Designing a Minibinder for a Carboxymuconolactone Decarboxylase Family Protein

The target is a carboxymuconolactone decarboxylase family protein from Bacillaceae.

Target sequence: MSTYQEVRRNLGEALKKAPKPFRKYRNFADEVWTGGSLDPKTKEIIAVAVTHVTKCSYCVDYHTKKAKEAGASVEELVEAAVLSASIQANPLLDDEENSRVFSSKSAGEFFTYPITEDCFHLDRKTKILIGLSISYALNNRYSISLFREQAVIQSINEEEIKETSSIASALLAGAAIRHIDEVLLAYGE

Starting minibinder: MKELKKILEKGKGKSKKEQAKALREFLKYANENDVDLEDQAKVIKDFIKDNQGVDYDVEDVLLFLDLYMMNLIGQDDFVDFVVNLKFPAEFLN

The predicted pose of the binder on its target:
């Protein structure tokens, strides 16, 4: 595992050699974090949940700090992380066949989490937005469909729904970009 | 370079909010038009001097611009550096 200083140096060299690819990502990511209709606190809570899909330790640290700055409580962030874990661990959300087959047998077998209820620390709207963003990050068409239906039922607007996909995309891409240092390391220059 | 300076002129001598707005417009324009990072840093250096009274080396400004471009810090972090002279936490250690 490269040290932070090694990562910075190698990313810096990559930026010097090929800046235009970085600009493509930069333009996209800037709009995700500074624009849109979702408030910064909600965006960062969703971001923290998605970092538990990408499992990028730097991203977890960064977005946890941003969420705290935006007013998120540790209780909200722990709940967001556990919700992410449940969505990843629940085969009822994998596809329609699993939903049909397992639903008759699933009581207590899988880690499920109450999403459509106002409970614990996160409200229903925020949990649905997290569910959408995680589903986009997992590239799971079935769970995207399920959470999108819940978003419509709860009157979550199309712009907010679209923002969940952009947040997932920015975090997936950001986690991947963090590994460009390994390209430079392997190349040997 | 004249276009870059023109965008930042909108924030010169203005409130912190207007300075941030001008800087975000500048960054968007520069990225969309493939403006050289060193050229950006030179213009941003002058903007900091004009508004905050601090004359950083171009290399220092370029360092933070590079971190932003590499996605090691966000746009808000870079804007805070330029407008409020606030350094990202990882550089305080």
């Amino acid at each position: 595992m490269s040290t932070y200083q090694e990562v910075r140096r190698n990313l810096g060299e990559a930026l010097k050699k090929a800046p235009k690819p970085f600009r493509k990502y930069r333009n996209f990511a800037d709009e995700v974090w500074t624009g849109g209709s979702l408030d910064p606190k909600t965006k960062e809570i969703i971001a923290v949940a998605v970092t538990h899909v990408t499992k990028c330790s730097y991203c977890v640290d960064y977005h946890t700090k941003k969420a705290k700055e935006a007013g998120a409580s540790v209780e909200e962030l722990v709940e967001a992380a556990v919700l992410s874990a449940s969505i990843q661990a629940n085969p009822l959300l994998d596809d329609e066949e699993n939903s049909r087959v397992f639903s008759s047998k699933s009581a207590g077998e899988f880690f499920t989490y109450p999403i459509t209820e106002d409970c614990f620390h996160l409200d229903r709207k925020t949990k649905i937005l997290i569910g959408l963003s995680i589903s986009y990050a997992l590239n799971n068409r079935y769970s995207i469909s399920l959470f999108r239906e819940q978003a419509v039922i709860q009157s979550i607007n199309e712009e907010e729904i679209k923002e969940t996909s952009s947040i997932a995309s920015a975090l997936l891409a950001g986690a991947a970009i963090r590994h460009i240092d390994e390209v430079l390391l392997a190349y040997g220059e | 370079m004249k276009e870059l300076k023109k965008i930042l002129e909108k924030g010169k001598g203005k409130s912190k909010k207007e300075q941030a707005k001008a800087l975000r417009e500048f960054l968007k324009y520069a990225n969309e038009n493939d403006v050289d990072l060193e050229d950006q840093a030179k213009v941003i250096k002058d903007f900091i001097k004009d508004n905050q009274g601090v004359d950083y080396d171009v290399e220092d400004v370029l360092l933070f611009l590079d971190l932003y471009m590499m996605n090691l810090i966000g746009q808000d972090d870079f804007v805070d550096f330029v407008v409020n002279l606030k350094f990202p936490a990882e550089f305080l250690n």

All structures and binding changes described here are computational predictions rather than experimental observations.

Candidate 1. The mutations G74T/E90D made the starting design far less likely to bind, by the model. The binder's loop residue Gly74 had hydrogen-bonded through its backbone to target Tyr62, while Glu90, also in a loop, only grazed target Tyr58. The mutant could not be placed reliably on the target. Threonine may not tolerate a backbone shape open to glycine, but the two mutations were not tested separately. The starting design remained the current lead.

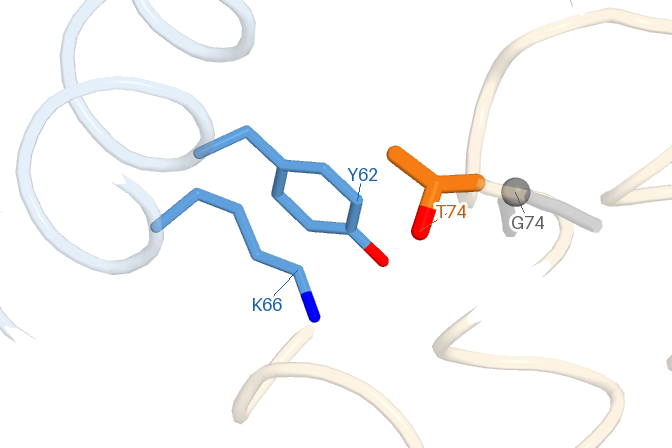
G74T beside target Tyr62 and Lys66, with the old side chain in gray, the new one in orange and target residues in blue. These views use one predicted model apiece and draw its polar contacts as dashes; the text counts only contacts that most of the models share.

Candidate 2. With E32Q, predicted affinity fell. The binder's Glu32, in helix 2, had made only marginal contact with target Asn27, yet replacing its acid with an amide left the binding mode uncertain. So faint a contact does not explain the loss. Glu32 was retained.

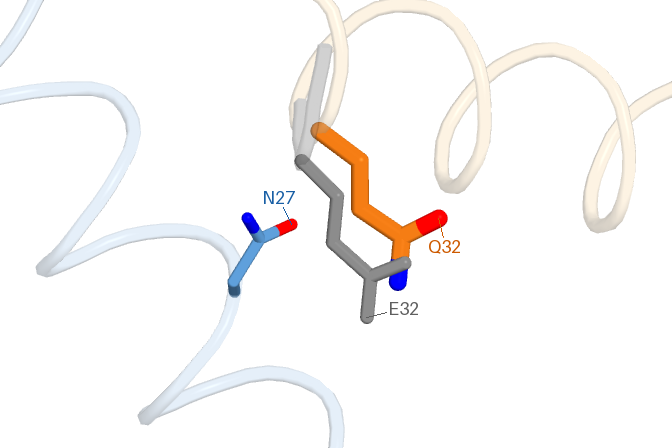
Close-up of E32Q with target Asn27.

Candidate 3. Q52H/M70V strengthened the modelled interaction. Binder position 52, in helix 3, had no lasting contact with the target as either residue. In helix 4, Met70 had rested against target Leu11, Gly12 and Leu15; Val70 kept the leucines and exchanged Gly12 for Phe22. A compact, branched side chain may suit this hydrophobic patch, although its effect cannot be separated from that of His52. The binder's Asn71 lost a hydrogen bond to target Tyr25, but the pair was carried forward as the current lead.

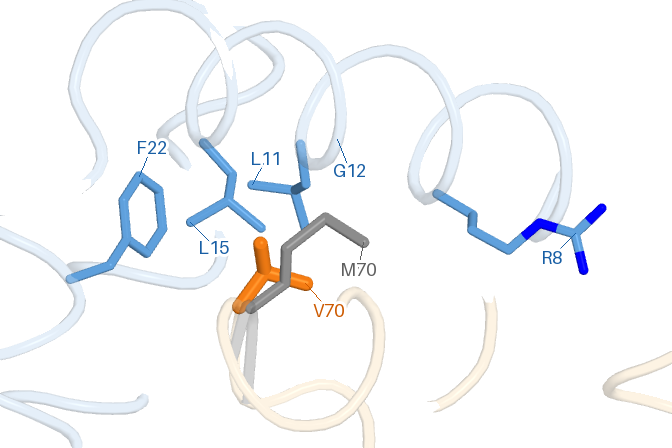
M70V among target Arg8, Leu11, Gly12, Leu15 and Phe22.

Candidate 4. E25D left predicted binding essentially unchanged. Neither glutamate nor the shorter aspartate at this helix 2 position of the binder engaged the target consistently. The hydrogen bond from binder Asn71 to target Tyr25 returned without evident benefit, suggesting that it mattered little. The mutation was not kept.

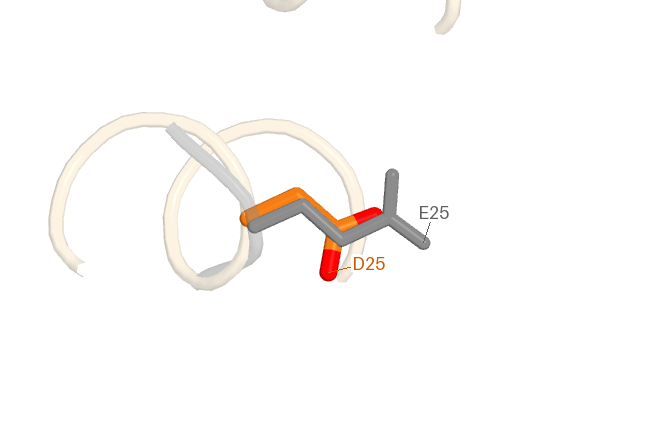
Close-up of E25D, with no target residue near enough to be drawn.

Candidate 5. Y68F scored below the current lead in predicted binding. In the binder's helix 4, Tyr68 had lain against target Arg26 and Asp30, with a backbone hydrogen bond to the former and a side-chain hydrogen bond to the latter. Phenylalanine preserved the packing and the backbone bond but had no hydroxyl to offer Asp30. Binder Gln75 also lost its hydrogen bond to Asp30. The polar partners of this buried-or-bordering acid therefore seemed to matter beyond ring packing alone, and Tyr68 stayed.

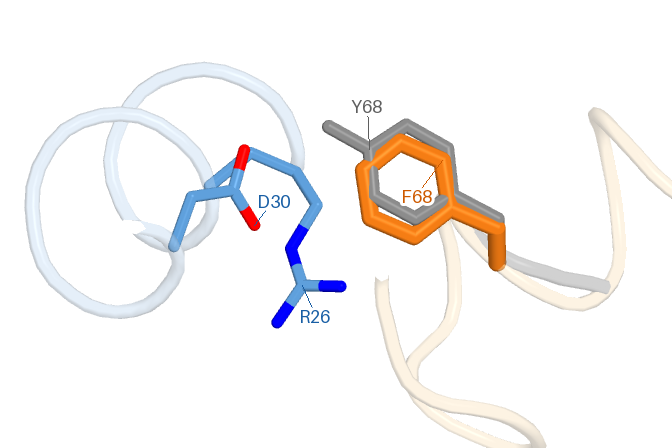
Y68F next to target Arg26 and Asp30.

Candidate 6. Predicted binding was reduced by N31D. In the current lead, Asn31 of binder helix 2 only brushed target Arg23, Arg26, Asn27 and Asp30. Aspartate formed salt bridges with the arginines, and it also packed against Arg23 and made a backbone hydrogen bond to it. Further polar contacts appeared at binder Asp66 and Asn71. However, the binder's Asp34 lost its packing against target Lys20, Val35 its backbone bond to Arg23, and Leu37 its contact with Leu15. The new charge pairs may have come at the expense of the neighboring fit. The mutation was dropped.

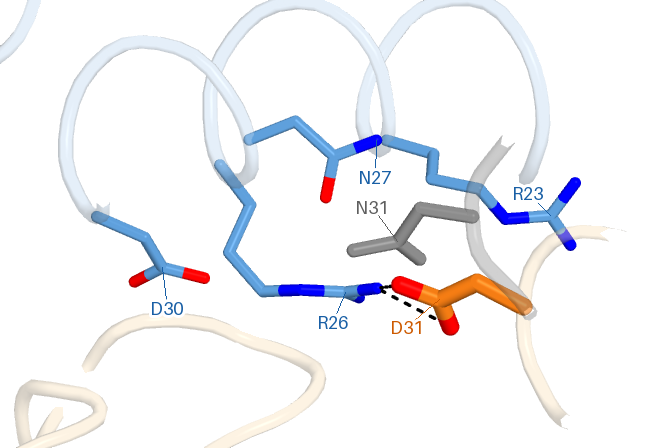
N31D with target Arg23, Arg26, Asn27 and Asp30.

Candidate 7. On introducing L37F, predicted affinity rose. Leu37, in the binder's helix 3, had touched only target Leu15. Phenylalanine kept that contact and reached Pro19 and Arg23, while binder Asp34 gained packing against Arg23. The broad ring probably covered more of the nonpolar surface offered by the leucine, the proline and the arginine's hydrocarbon stem. This design became the current lead.

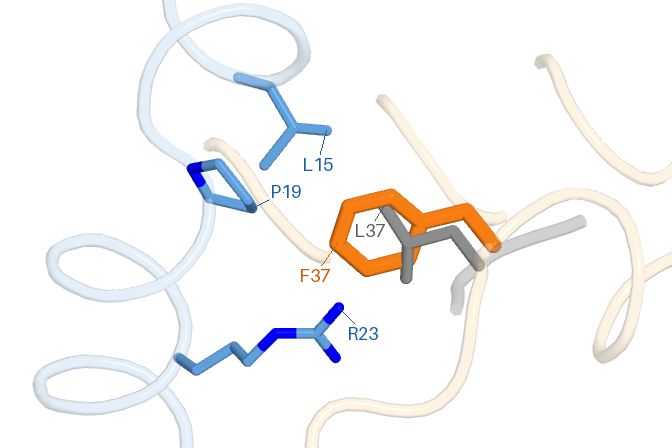
L37F against target Leu15, Pro19 and Arg23.

Candidate 8. The modelled interaction became much weaker with N31D/D34E. The binder's Asp31 again formed salt bridges with target Arg23 and Arg26, here adding a hydrogen bond to Asn27. In the adjoining loop, Asp34 had packed against and paired with target Lys20 and Arg23, whereas the longer Glu34 kept only the Lys20 salt bridge. Also lost were binder Lys28's salt bridge to target Glu31, Asp66's contact with Leu15 and Tyr68's backbone bond to Arg26. Placement of the charges seemed to count for more than their abundance, though D34E was never tested alone. Neither mutation was kept.

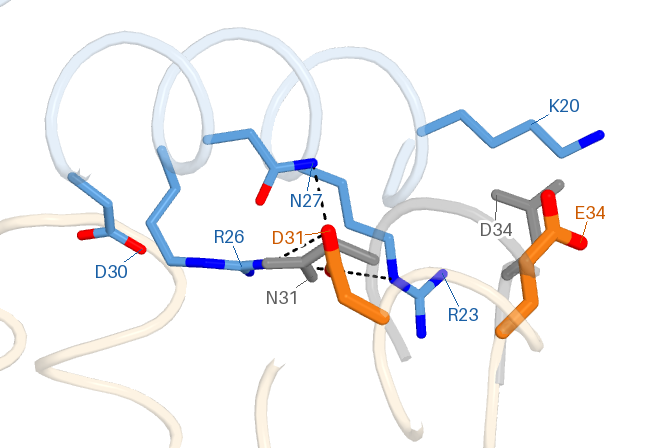
N31D/D34E with target Lys20, Arg23, Arg26, Asn27 and Asp30.

Candidate 9. L63M/N71R scored far below the current lead in predicted binding. Binder position 63, in helix 4, touched target Arg8 before and after. In the following loop, Asn71 had lain against target Tyr25 and hydrogen-bonded to Arg26. Arg71 gave up that bond and stretched to Tyr58, Ile177 and Gly174, bonding to the glycine's backbone. Meanwhile, binder Leu72 lost its packing with target Arg178, and Asp77 with Tyr62. A long, positive side chain may have disturbed the loop in these arginine-rich surroundings, but Met63 could also have contributed. Both were discarded.

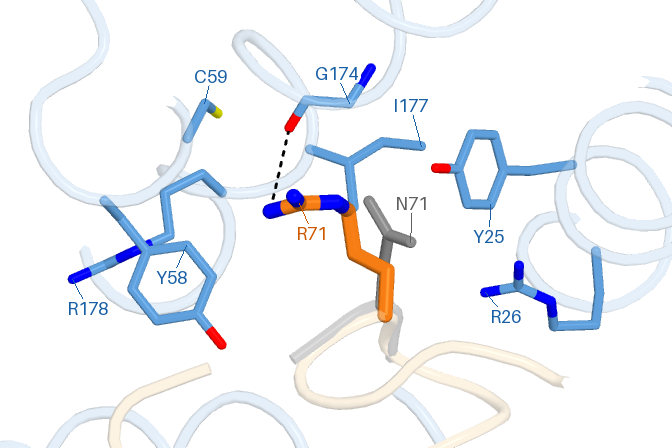
N71R with target Tyr25, Arg26, Tyr58, Cys59, Gly174, Ile177 and Arg178.

Candidate 10. M69K sharply lowered predicted affinity. Met69, in the binder's helix 4, had nestled against target Leu15, Arg23 and Arg26, and the lysine variant yielded no dependable model of the complex. Lysine is similarly long and flexible, but its positive charge would presumably be unwelcome between arginines and beside a leucine. Met69 was retained.

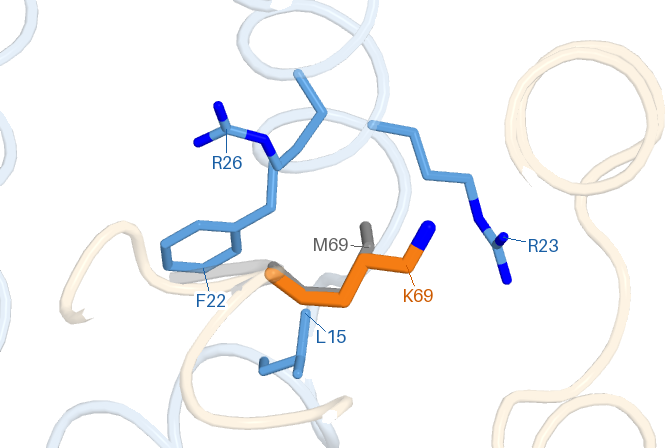
M69K laid onto the earlier design's pose, with target Leu15, Phe22, Arg23 and Arg26.

Candidate 11. D34K made the design less likely to bind, by the model. Lysine in this binder loop still lay against target Lys20 and Arg23, but the salt bridges made by Asp34 were gone. Reversing the charge probably turned attraction into repulsion, which packing could not offset. The current lead stood.

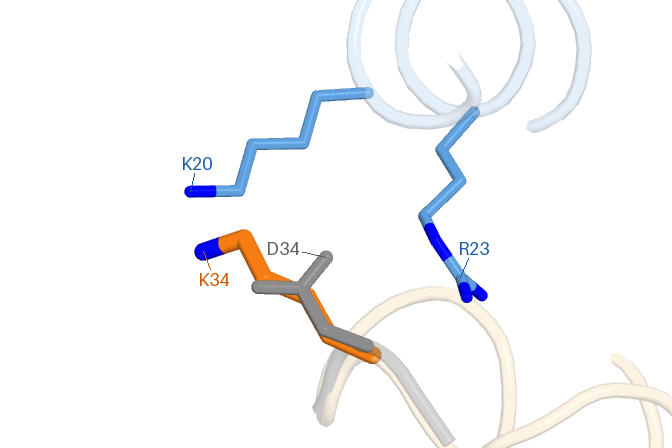
D34K beside target Lys20 and Arg23.

Candidate 12. Predicted binding was about the same with K28G. Lys28, in binder helix 2, had formed a salt bridge with target Glu31, while glycine made no persistent contact. Unlike the charge pairs at position 34, this one appeared dispensable, perhaps because water competes effectively for it. The mutation was not adopted.

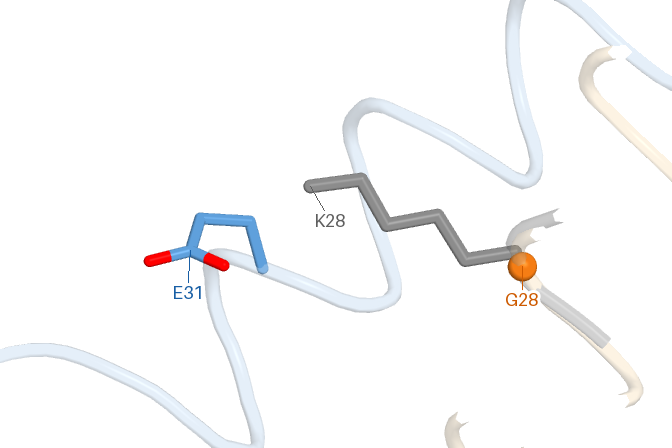
Close-up of K28G with target Glu31.

Candidate 13. Q40T/D66Q improved predicted binding. In binder helix 3, Gln40 had skimmed target Arg23, and Thr40 had no regular partner. In helix 4, Gln66 lay against target Leu15 as Asp66 had, and a neutral amide may be easier to accommodate there than a charge. Binder Asp34 lost its packing against Arg23, but Asn31 gained hydrogen bonds to target Asn27 and to the backbone and side chain of Arg23. The benefit may thus have been partly indirect, and neither mutation can be credited alone. The pair joined the current lead.

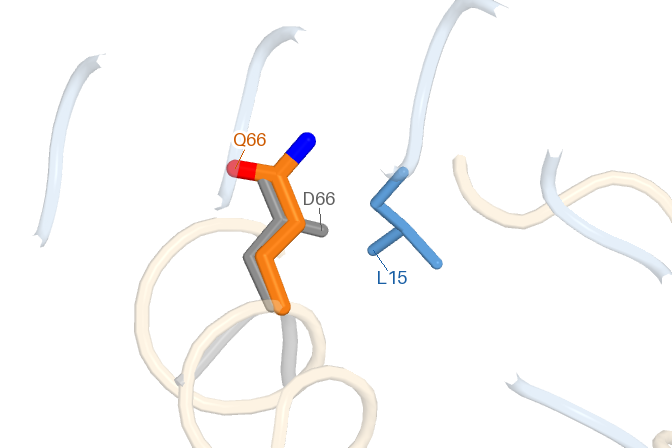
D66Q next to target Leu15.

Candidate 14. With N71S/L72F in the loop after binder helix 4, the modelled interaction weakened. Ser71 kept asparagine's hydrogen bond to target Arg26 but no longer reached Tyr25. Leu72 had packed against target Arg8, Leu11 and Tyr58, with a backbone bond to Tyr58; Phe72 kept these and added Val7 and Arg178. Lost packing at position 71 or crowding at 72 could have outweighed the wider contact. The current lead was unchanged.

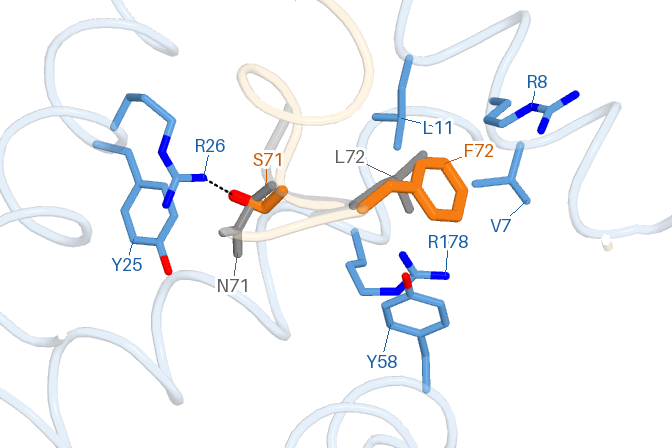
N71S/L72F with target Val7, Arg8, Leu11, Tyr25, Arg26, Tyr58 and Arg178.

Candidate 15. Predicted affinity fell steeply with M69I/L72F. The binder's Ile69 kept methionine's contacts with target Leu15 and Arg26 but missed Arg23. Phe72 held its backbone bond to target Tyr58, yet packed against Val7, Arg178 and Asp181 in place of Arg8, Leu11 and Tyr58. Binder Asn31 lost its packing against Arg23 and its bond to that residue's backbone, while Leu63 and Phe91 gained contacts with target Arg8 and Tyr4, respectively. These changes suggested a shifted fit, for which either mutation might have been responsible. Neither was kept.

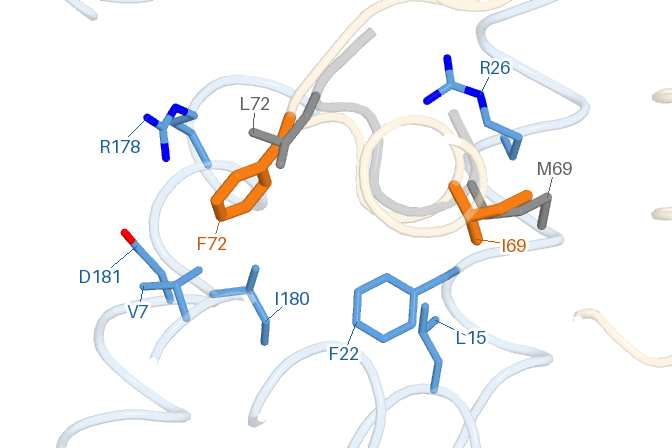
M69I/L72F with target Val7, Leu15, Phe22, Arg26, Arg178, Ile180 and Asp181.

The best design overall was candidate 13, carrying L37F/Q40T/Q52H/D66Q/M70V. It scored far above the starting design in predicted binding, and its interface was modelled with confidence.

Final minibinder: MKELKKILEKGKGKSKKEQAKALREFLKYANENDVDFEDTAKVIKDFIKDNHGVDYDVEDVLLFLQLYMVNLIGQDDFVDFVVNLKFPAEFLN

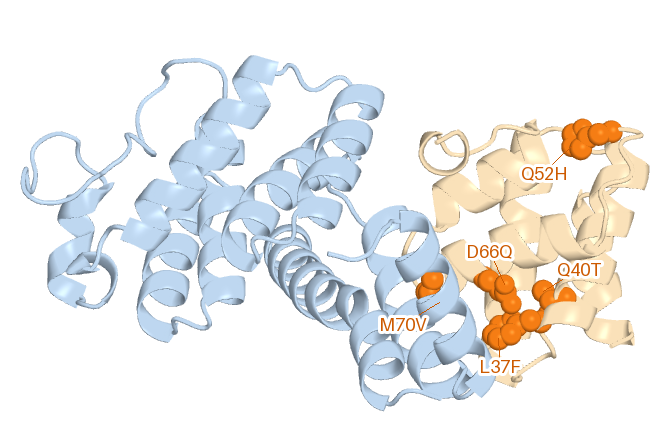
The final complex, with the target in pale blue, the binder in pale orange and side chains that differ from the start as orange spheres.

The predictions favor a binder that covers the target's Leu11, Leu15, Pro19 and Phe22 with well-fitted nonpolar groups: an aromatic ring at binder position 37, a flexible, uncharged methionine at 69 and, on evidence from paired mutations, valine at 70 with neutral glutamine at 66. Around this patch, they favor aspartate at 34 for target Lys20 and Arg23, asparagine at 31 for Arg23 and Asn27, and tyrosine at 68 for Arg26 and Asp30. The binder loop bearing Asn71, Leu72 and Gly74, which meets target Tyr25, Tyr58 and Tyr62, appears best left intact, although it was altered only in paired mutations. The model disfavors positive charge at binder positions 34 and 69, an acid at 31, and loss of the hydroxyl at 68 or the acid at 32. Extra salt bridges and larger side chains offer no predicted advantage when they displace existing contacts.